The target is arsenate reductase from the Terrabacteria group.

Target sequence: MITIYTTPSCSSCRKAKKWLDEHKVAYEEKNLFNHRIDDTDIEMMLHHAENGFDDIISTRSKVFKEQELEVEDMSVSELKNFIINHPSVLKRPIIVDAKRMQVGYNDEEIRVFIPKKLREMIMRENSEEDFTHYEDTLSRYFATIDTNETDKE

Starting minibinder sequence: NNPYADLSKSEKERRARAARKEFDYYQKKAKKVDKRFQRGESGKELKDLEDYYQDEMFYYSTIIYLLRQ

Modelled complex:
């Protein structure tokens, strides 16, 4: 399951959701004003972060200056608690599933959230200029998932 | 620390209403900025304006949260 962390009226968040909707990629949206992020949310992000907290927070956020805090002086536990209490430091959107994470919106990088088998079917059955077969490709892909439930010896 | 912890219930409610009004004001502003992006506008100044309104919404959202503790 793909999770996207957003705020309302965020242009990059809107672009990411639009792309996912247009490509029929299922996701759960967590609006940072309504969803109080917790330790589980942050650990999932950090699991995929190659550069640790630098991948998911803006250290130039005014909240750090207002609190007179230096990120370098904070323990991992302290910084996680700080993010939970000040989600404004999180970069947006953050798009994450069990295997990968993307921070921000990029129309080439977001394609990794389409399963590899489906991406291969799209490329075989469609072209860059002609996506008229995309809905048919999706239908065949999901049919292959359902046939795995059929006993065929 | 919660700087609002010692306020009376009525004062907490009054401040929460005021903060909600401010949040709503900046949310309306952020929606207008996003519509400019949707029309094809771009650039650092527009992005900075979006970031400013997002920060204001978070500021008042945090106040509302703390007042509920």
């Amino acid at each position: 399951m793909i999770t996207i962390y957003t705020t309302p009226s965020c242009s990059s968040c809107r672009k990411a959701k639009k792309w996912l909707d247009e490509h029929k990629v299922a996701y759960e949206e967590k609006n940072l004003f309504n969803h109080r992020i917790d330790d589980t949310d942050i650990e999932m992000m950090l699991h995929h972060a190659e550069n640790g907290f630098d991948d998911i927070i803006s250290t130039r956020s005014k909240v750090f200056k207002e609190q007179e805090l230096e990120v370098e002086d904070m323990s991992v536990s302290e910084l996680k608690n700080f993010i939970i209490n000040h989600p404004s430091v999180l970069k947006r959107p953050i798009i994450v599933d069990a295997k990968r994470m993307q921070v921000g919106y990029n129309d080439e990088e977001i394609r990794v959230f389409i399963p590899k088998k489906l991406r291969e079917m799209i490329m075989r059955e469609n072209s860059e200029e002609d996506f008229t077969h995309y809905e048919d490709t999706l239908s065949r892909y999901f049919a292959t998932i359902d046939t795995n439930e059929t006993d065929k010896e | 620390n919660n700087p609002y912890a010692d306020l009376s219930k009525s004062e907490k409610e009054r401040r929460a209403r005021a903060a909600r009004k401010e949040f709503d004001y900046y949310q309306k502003k952020a929606k207008k900025v996003d519509k400019r992006f949707q029309r094809g506008e771009s650039g650092k100044e527009l992005k900075d304006l979006e970031d400013y309104y997002q920060d204001e919404m978070f500021y008042y959202s945090t106040i509302i949260y703390l007042l509920r503790q």

All structures and effects on binding described here are computed predictions, not measurements.

In the predictions, the binder mutant Glu50→Gln + Phe58→Glu appears to compromise binding severely. In the starting design, which is the first template, Glu50 hydrogen-bonds to target Ser11, and Phe58 rests against target Thr7, Leu32, Phe33, Pro87 and Ser88. The mutant cannot be placed reliably on the target. A carboxylate probably suits that largely nonpolar patch poorly, although either replacement could be responsible.

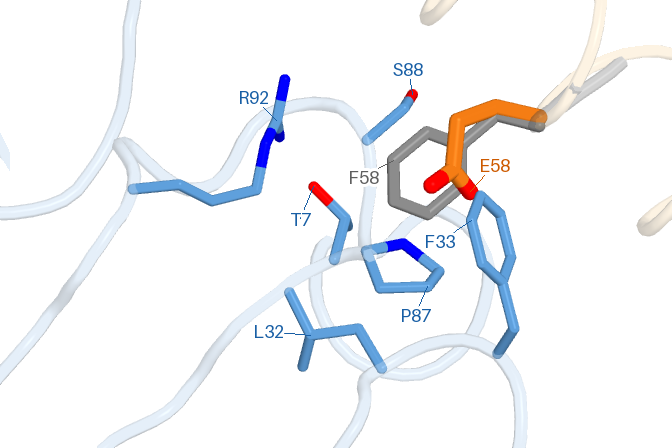
Phe58→Glu, overlaid on the template's pose, with the old side chain gray, the new one orange and target residues, including Leu32, Phe33 and Pro87, blue. The close-ups each come from a single predicted structure, whose polar contacts are dashed; the discussion ignores those that don't recur across predictions.

For the Lys31→Arg + Asp34→Val + Glu50→Phe mutant, predicted binding deteriorates sharply. In the template, Lys31 only grazes target Ser9, whereas Asp34 forms a salt bridge with target Arg14. The mutant's placement is uncertain, but valine cannot supply that charge, nor can phenylalanine reproduce the hydrogen bonds to target Ser11.

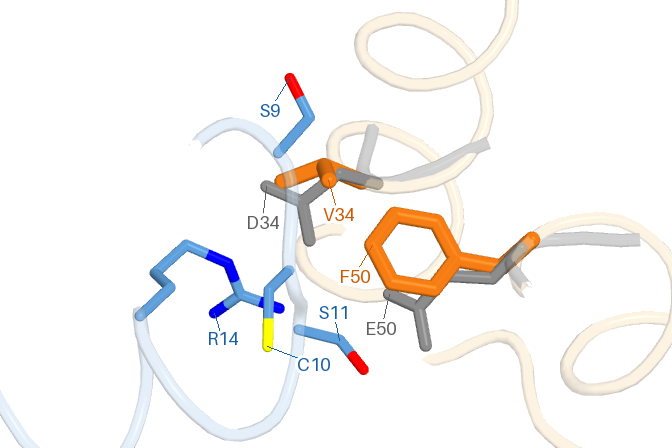
Asp34→Val + Glu50→Phe, overlaid on the template's pose, near target Ser9, Cys10, Ser11 and Arg14.

With Ala30→Gln, predicted binding weakens. Ala30, on the binder's first helix, lies just within reach of target Ser9. A longer side chain may crowd this loop, though no dependable model of the complex confirms it.

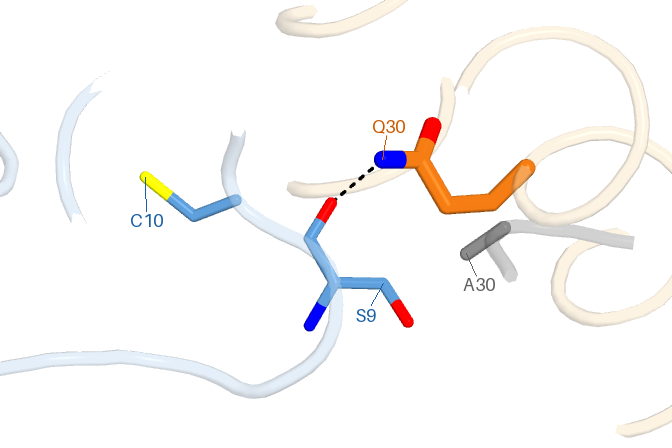
Ala30→Gln beside target Ser9 and Cys10.

As modelled, Gln54→Ile appears to compromise binding. From the binder's second helix, Gln54 hydrogen-bonds to target Thr7 and the backbone of Pro8. Isoleucine's side chain can form neither bond, a plausible cause even though the mutant's contacts are unresolved.

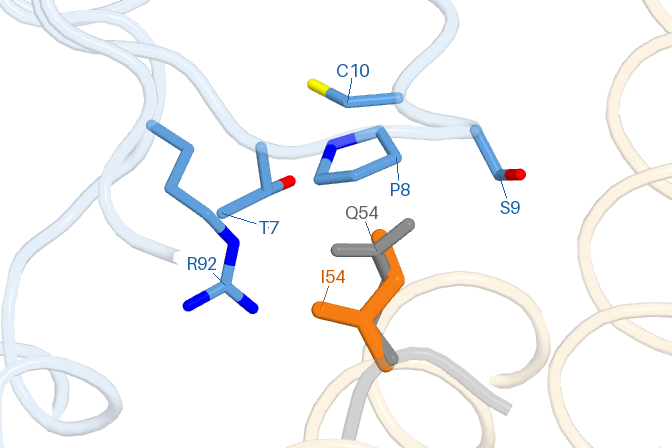
Gln54→Ile with target Thr7 through Cys10 and Arg92.

For the Phe37→Met mutant, binding is expected to deteriorate. The template's Phe37, on the first helix, lies against target Ser11. The mutant has no clear binding mode, but flexible methionine may cover that surface less well than a flat ring.

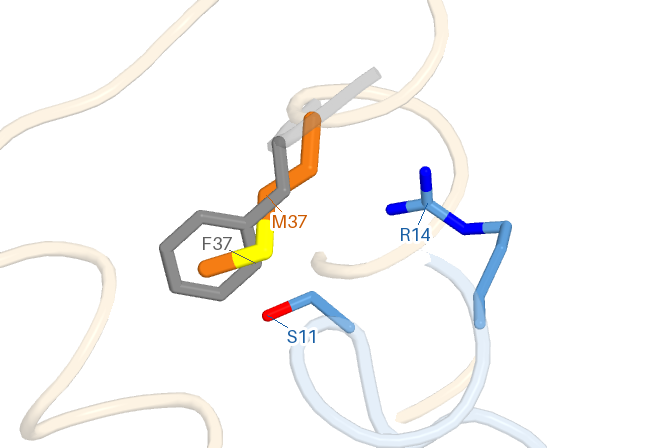
Phe37→Met near target Ser11 and Arg14.

With Phe23→Tyr + Phe37→Glu + Phe58→Leu, computed binding weakens. The template's Phe23 contacts target Phe33, so every replacement here alters an interface ring, by adding a hydroxyl, introducing a charge or reducing its size. Their effects cannot be separated, and the new contacts are uncertain.

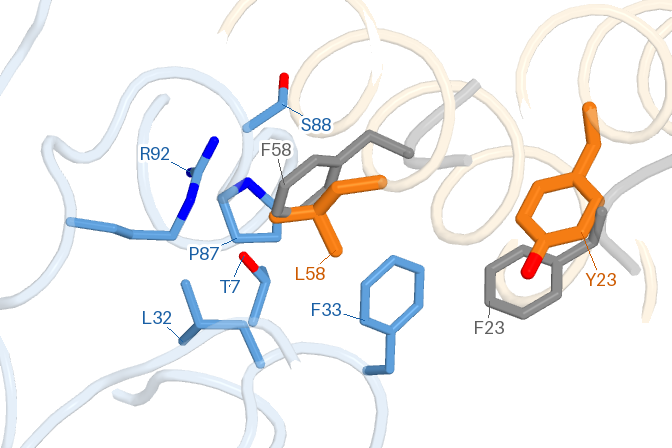
Phe23→Tyr + Phe58→Leu with target residues including Leu32, Phe33 and Pro87.

In the calculations, Asp34→Glu + Phe58→Tyr appears to compromise binding severely. Both replacements are conservative: one lengthens the acid facing target Arg14, and the other adds a hydroxyl near target Leu32 and Pro87. No reliable complex emerges, which suggests that at least one site is sensitive to exact shape or polarity.

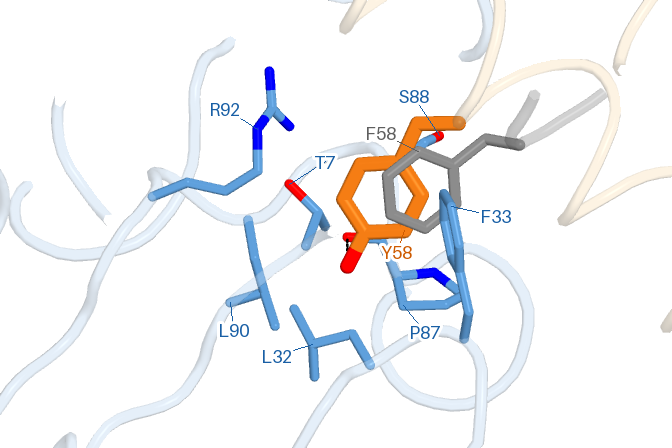
Phe58→Tyr with target residues including Leu32, Pro87, Leu90 and Arg92.

For the Gln38→Gly + Tyr65→Phe mutant, predicted binding deteriorates. In the template, Gln38 leans on target Arg14 and Tyr65 on target Arg36. Glycine removes a side chain and can loosen a helix, while phenylalanine lacks tyrosine's hydroxyl. Either might matter, and the mutant is not placed well enough to tell.

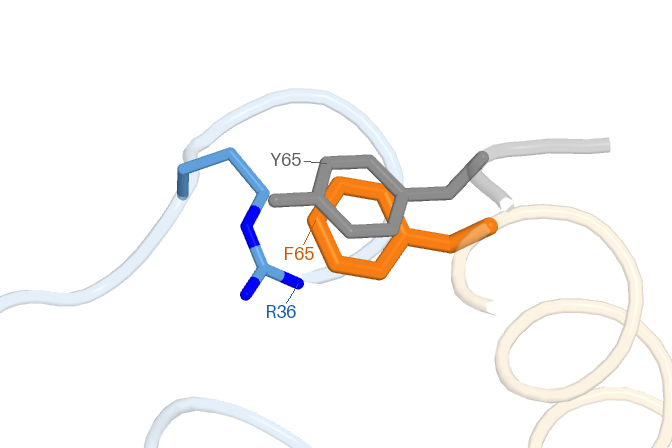
Tyr65→Phe beside target Arg36.

With Asp34→Ser, modelled binding weakens. Serine remains small and polar but cannot form a salt bridge with target Arg14. This points to a role for the charge, although the mutant's own contacts are undetermined.

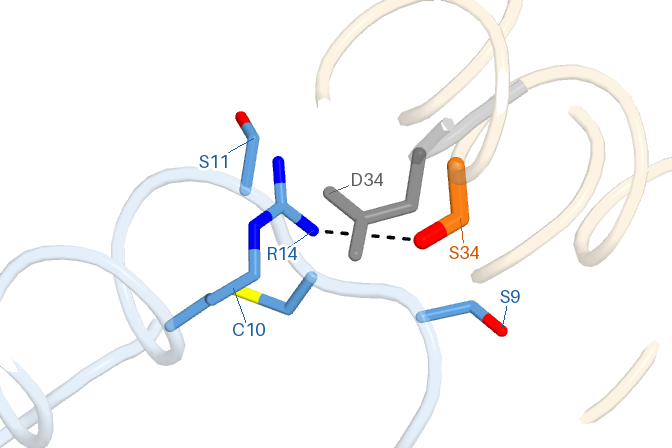
Asp34→Ser near target Ser9, Cys10, Ser11 and Arg14.

According to the predictions, Phe23→Tyr + Phe37→His appears to impair binding greatly. The rings that faced target Phe33 and Ser11 both become more polar, and the complex is poorly defined. Aromatic character alone seems insufficient at one or both positions.

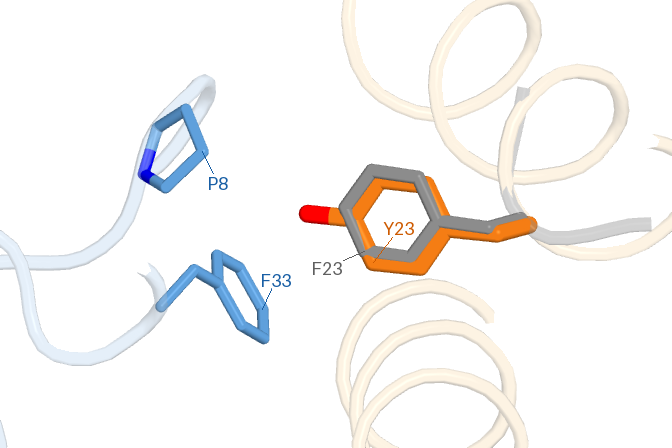
Phe23→Tyr, overlaid on the template's pose, with target Pro8 and Phe33.

For the Phe37→Glu mutant, binding is predicted to deteriorate. An acid might pair with nearby target Arg14 or Lys15, but no trustworthy arrangement shows this. As with methionine, loss of the phenyl ring against target Ser11 is a likely cost.

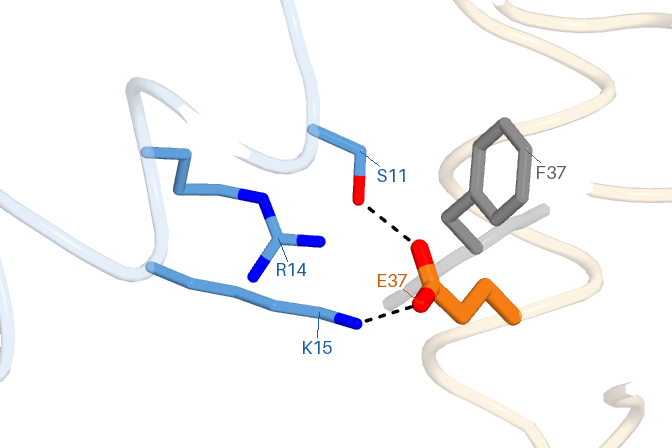
Phe37→Glu near target Ser11, Arg14 and Lys15.

With Gln27→Trp, predicted binding improves greatly. Gln27, on the binder's first helix, only brushes target Pro8 and Ser9, whereas tryptophan packs against Pro8 and hydrogen-bonds to Ser9. Binder Asp34 also gains contact with target Ser11. The indole probably suits this loop because it offers both a broad face for proline and a hydrogen-bond donor. This mutant becomes the template.

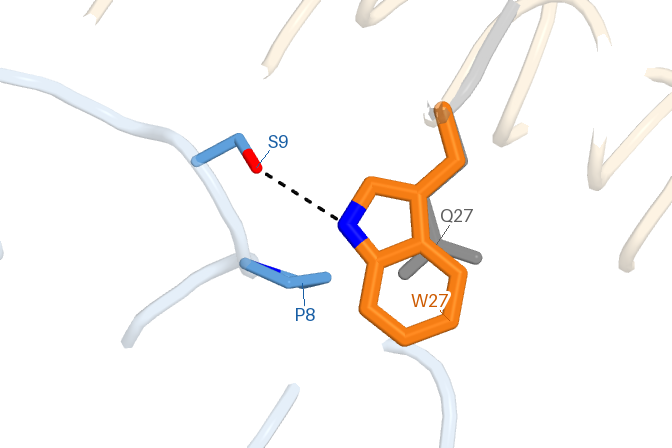
Gln27→Trp beside target Pro8 and Ser9.

As modelled, Gln54→Asn + Phe58→Leu appears to compromise binding severely. Asn54 keeps the hydrogen bond to target Thr7 but shifts its backbone partner from Pro8 to Ser9. Leu58 no longer reaches target Thr7 or Arg92, both touched by Phe58 in this template, and binder Trp27 loses its hold on target Pro8 and Ser9. New contacts from binder Glu50 to target Cys10 and Ser11, and a salt bridge from binder Asp55 to target Arg92, apparently do not compensate for the smaller side chains.

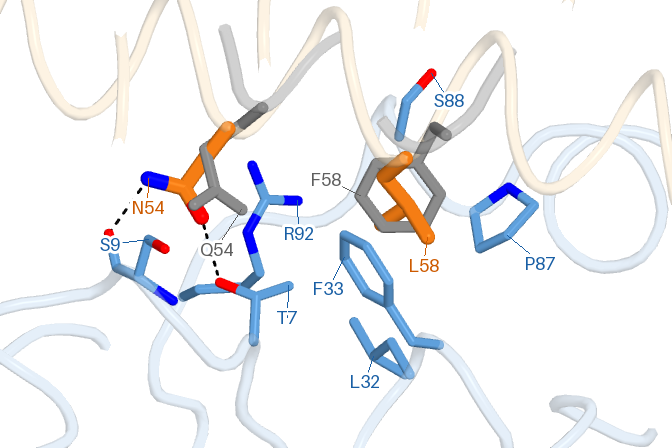
Gln54→Asn + Phe58→Leu with target residues including Thr7, Ser9, Phe33 and Arg92.

For the Asp34→Asn mutant, computed binding deteriorates sharply. The neutral amide touches target Ser9 in place of Ser11 and Arg14, and the salt bridge is lost, as is the hydrogen bond from binder Trp27 to target Ser9. Binder Glu50, Gln54 and Asp55 gain contacts with target Ser11, Cys10 and Arg92, respectively. Because asparagine nearly matches aspartate in size, the missing charge is the likely cause of the decline.

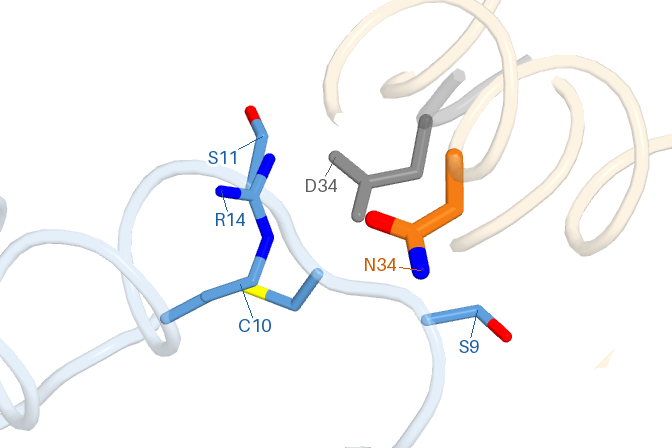
Asp34→Asn near target Ser9, Cys10, Ser11 and Arg14.

With Glu22→Gln + Asp55→Glu + Tyr59→Glu, predicted binding improves. On the binder's second helix, Asp55 scarcely reaches target Lys62 and Ser88, while the longer Glu55 lies against target Ser61 and Lys62. Glu59 forms a salt bridge with that lysine, where tyrosine had no stable partner. Position 22 makes no lasting contact in either form. Added negative charge around the lysine plausibly helps, though no replacement is tested alone. All three pass into the template.

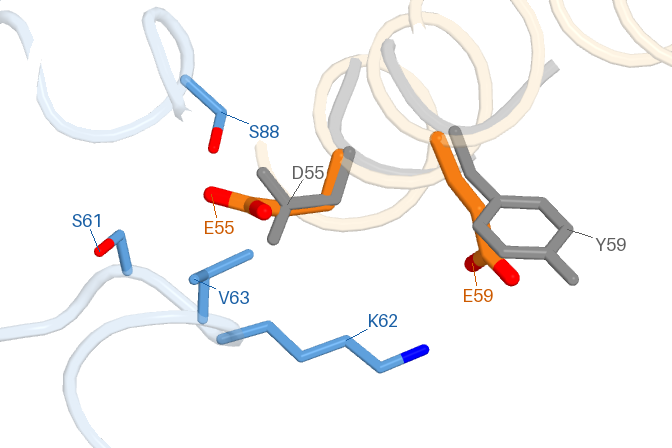
Asp55→Glu + Tyr59→Glu with target Ser61, Lys62, Val63 and Ser88.

In the calculations, Ser61→Asn + Arg68→Glu appears to boost binding. Binder Ser61 already touches target Phe33, and asparagine keeps that contact while adding a hydrogen bond to its backbone. Position 68 has no consistent partner before or after. The longer reach of the amide offers an explanation, but the change in overall charge could also contribute. Both replacements join the template.

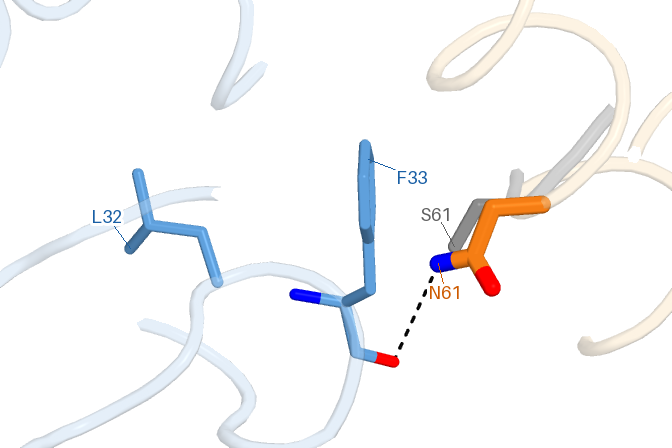
Binder Ser61→Asn beside target Leu32 and Phe33.

For the Phe37→Leu + Glu56→Phe + Phe58→Arg mutant, binding is expected to deteriorate sharply. The replacements remove the ring against target Ser11, eliminate the salt bridge from Glu56 to target Lys62, and introduce a charge at the position facing target Leu32 and Phe33. Any could be costly, and the mutant's position on the target is unresolved.

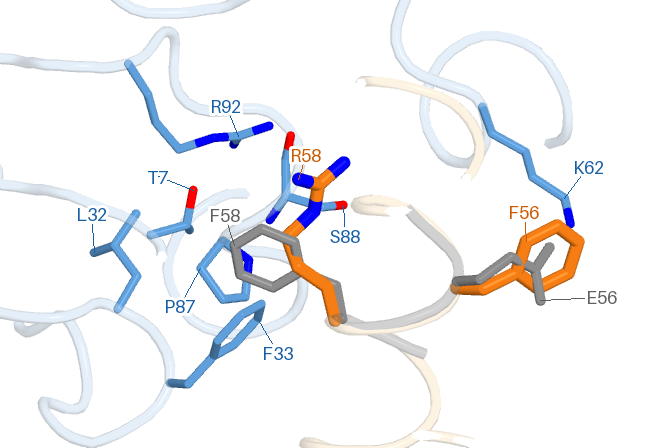
Glu56→Phe + Phe58→Arg, overlaid on the template's pose, with target residues including Leu32, Phe33, Lys62 and Arg92.

The best design overall carries Glu22→Gln + Gln27→Trp + Asp55→Glu + Tyr59→Glu + Ser61→Asn + Arg68→Glu. Its interface is modelled with confidence, and its predicted binding is far better than that of the starting design.

Final sequence: NNPYADLSKSEKERRARAARKQFDYYWKKAKKVDKRFQRGESGKELKDLEDYYQEEMFEYNTIIYLLEQ

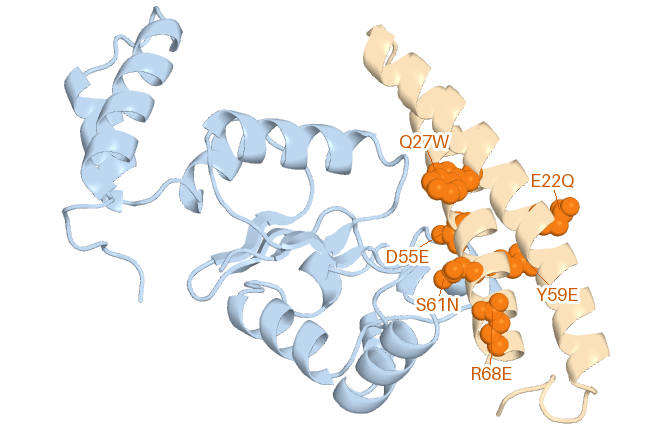
The final complex, with the target pale blue, the binder pale orange and side chains that differ from the start as orange spheres.

The predictions favor a binder that meets the target's Thr7 to Arg14 segment with both rings and precisely placed polar groups. On the first helix, this means Trp27 for target Pro8 and Ser9, Phe37 for target Ser11, and a negatively charged Asp34 for target Arg14, with a small residue at position 30. On the second helix, Gln54 supplies hydrogen bonds to target Thr7 and Pro8. Binder Gln38 and Glu50 also engage this segment, and Tyr65 meets target Arg36, although these three are never changed alone.

Evidence from combined replacements favors Phe58 in the target patch around Leu32, Phe33 and Pro87. Binder Phe23 and Met57 add nonpolar contact with target Phe33, and Asn61 bonds to its backbone. Glutamates at binder positions 55, 56 and 59 complement target Lys62.

The predictions disfavor neutralizing Asp34, enlarging Ala30, making Gln54 nonpolar and replacing Phe37. Every mutant that alters Phe58 also fares worse, even when the replacement is as conservative as tyrosine or leucine.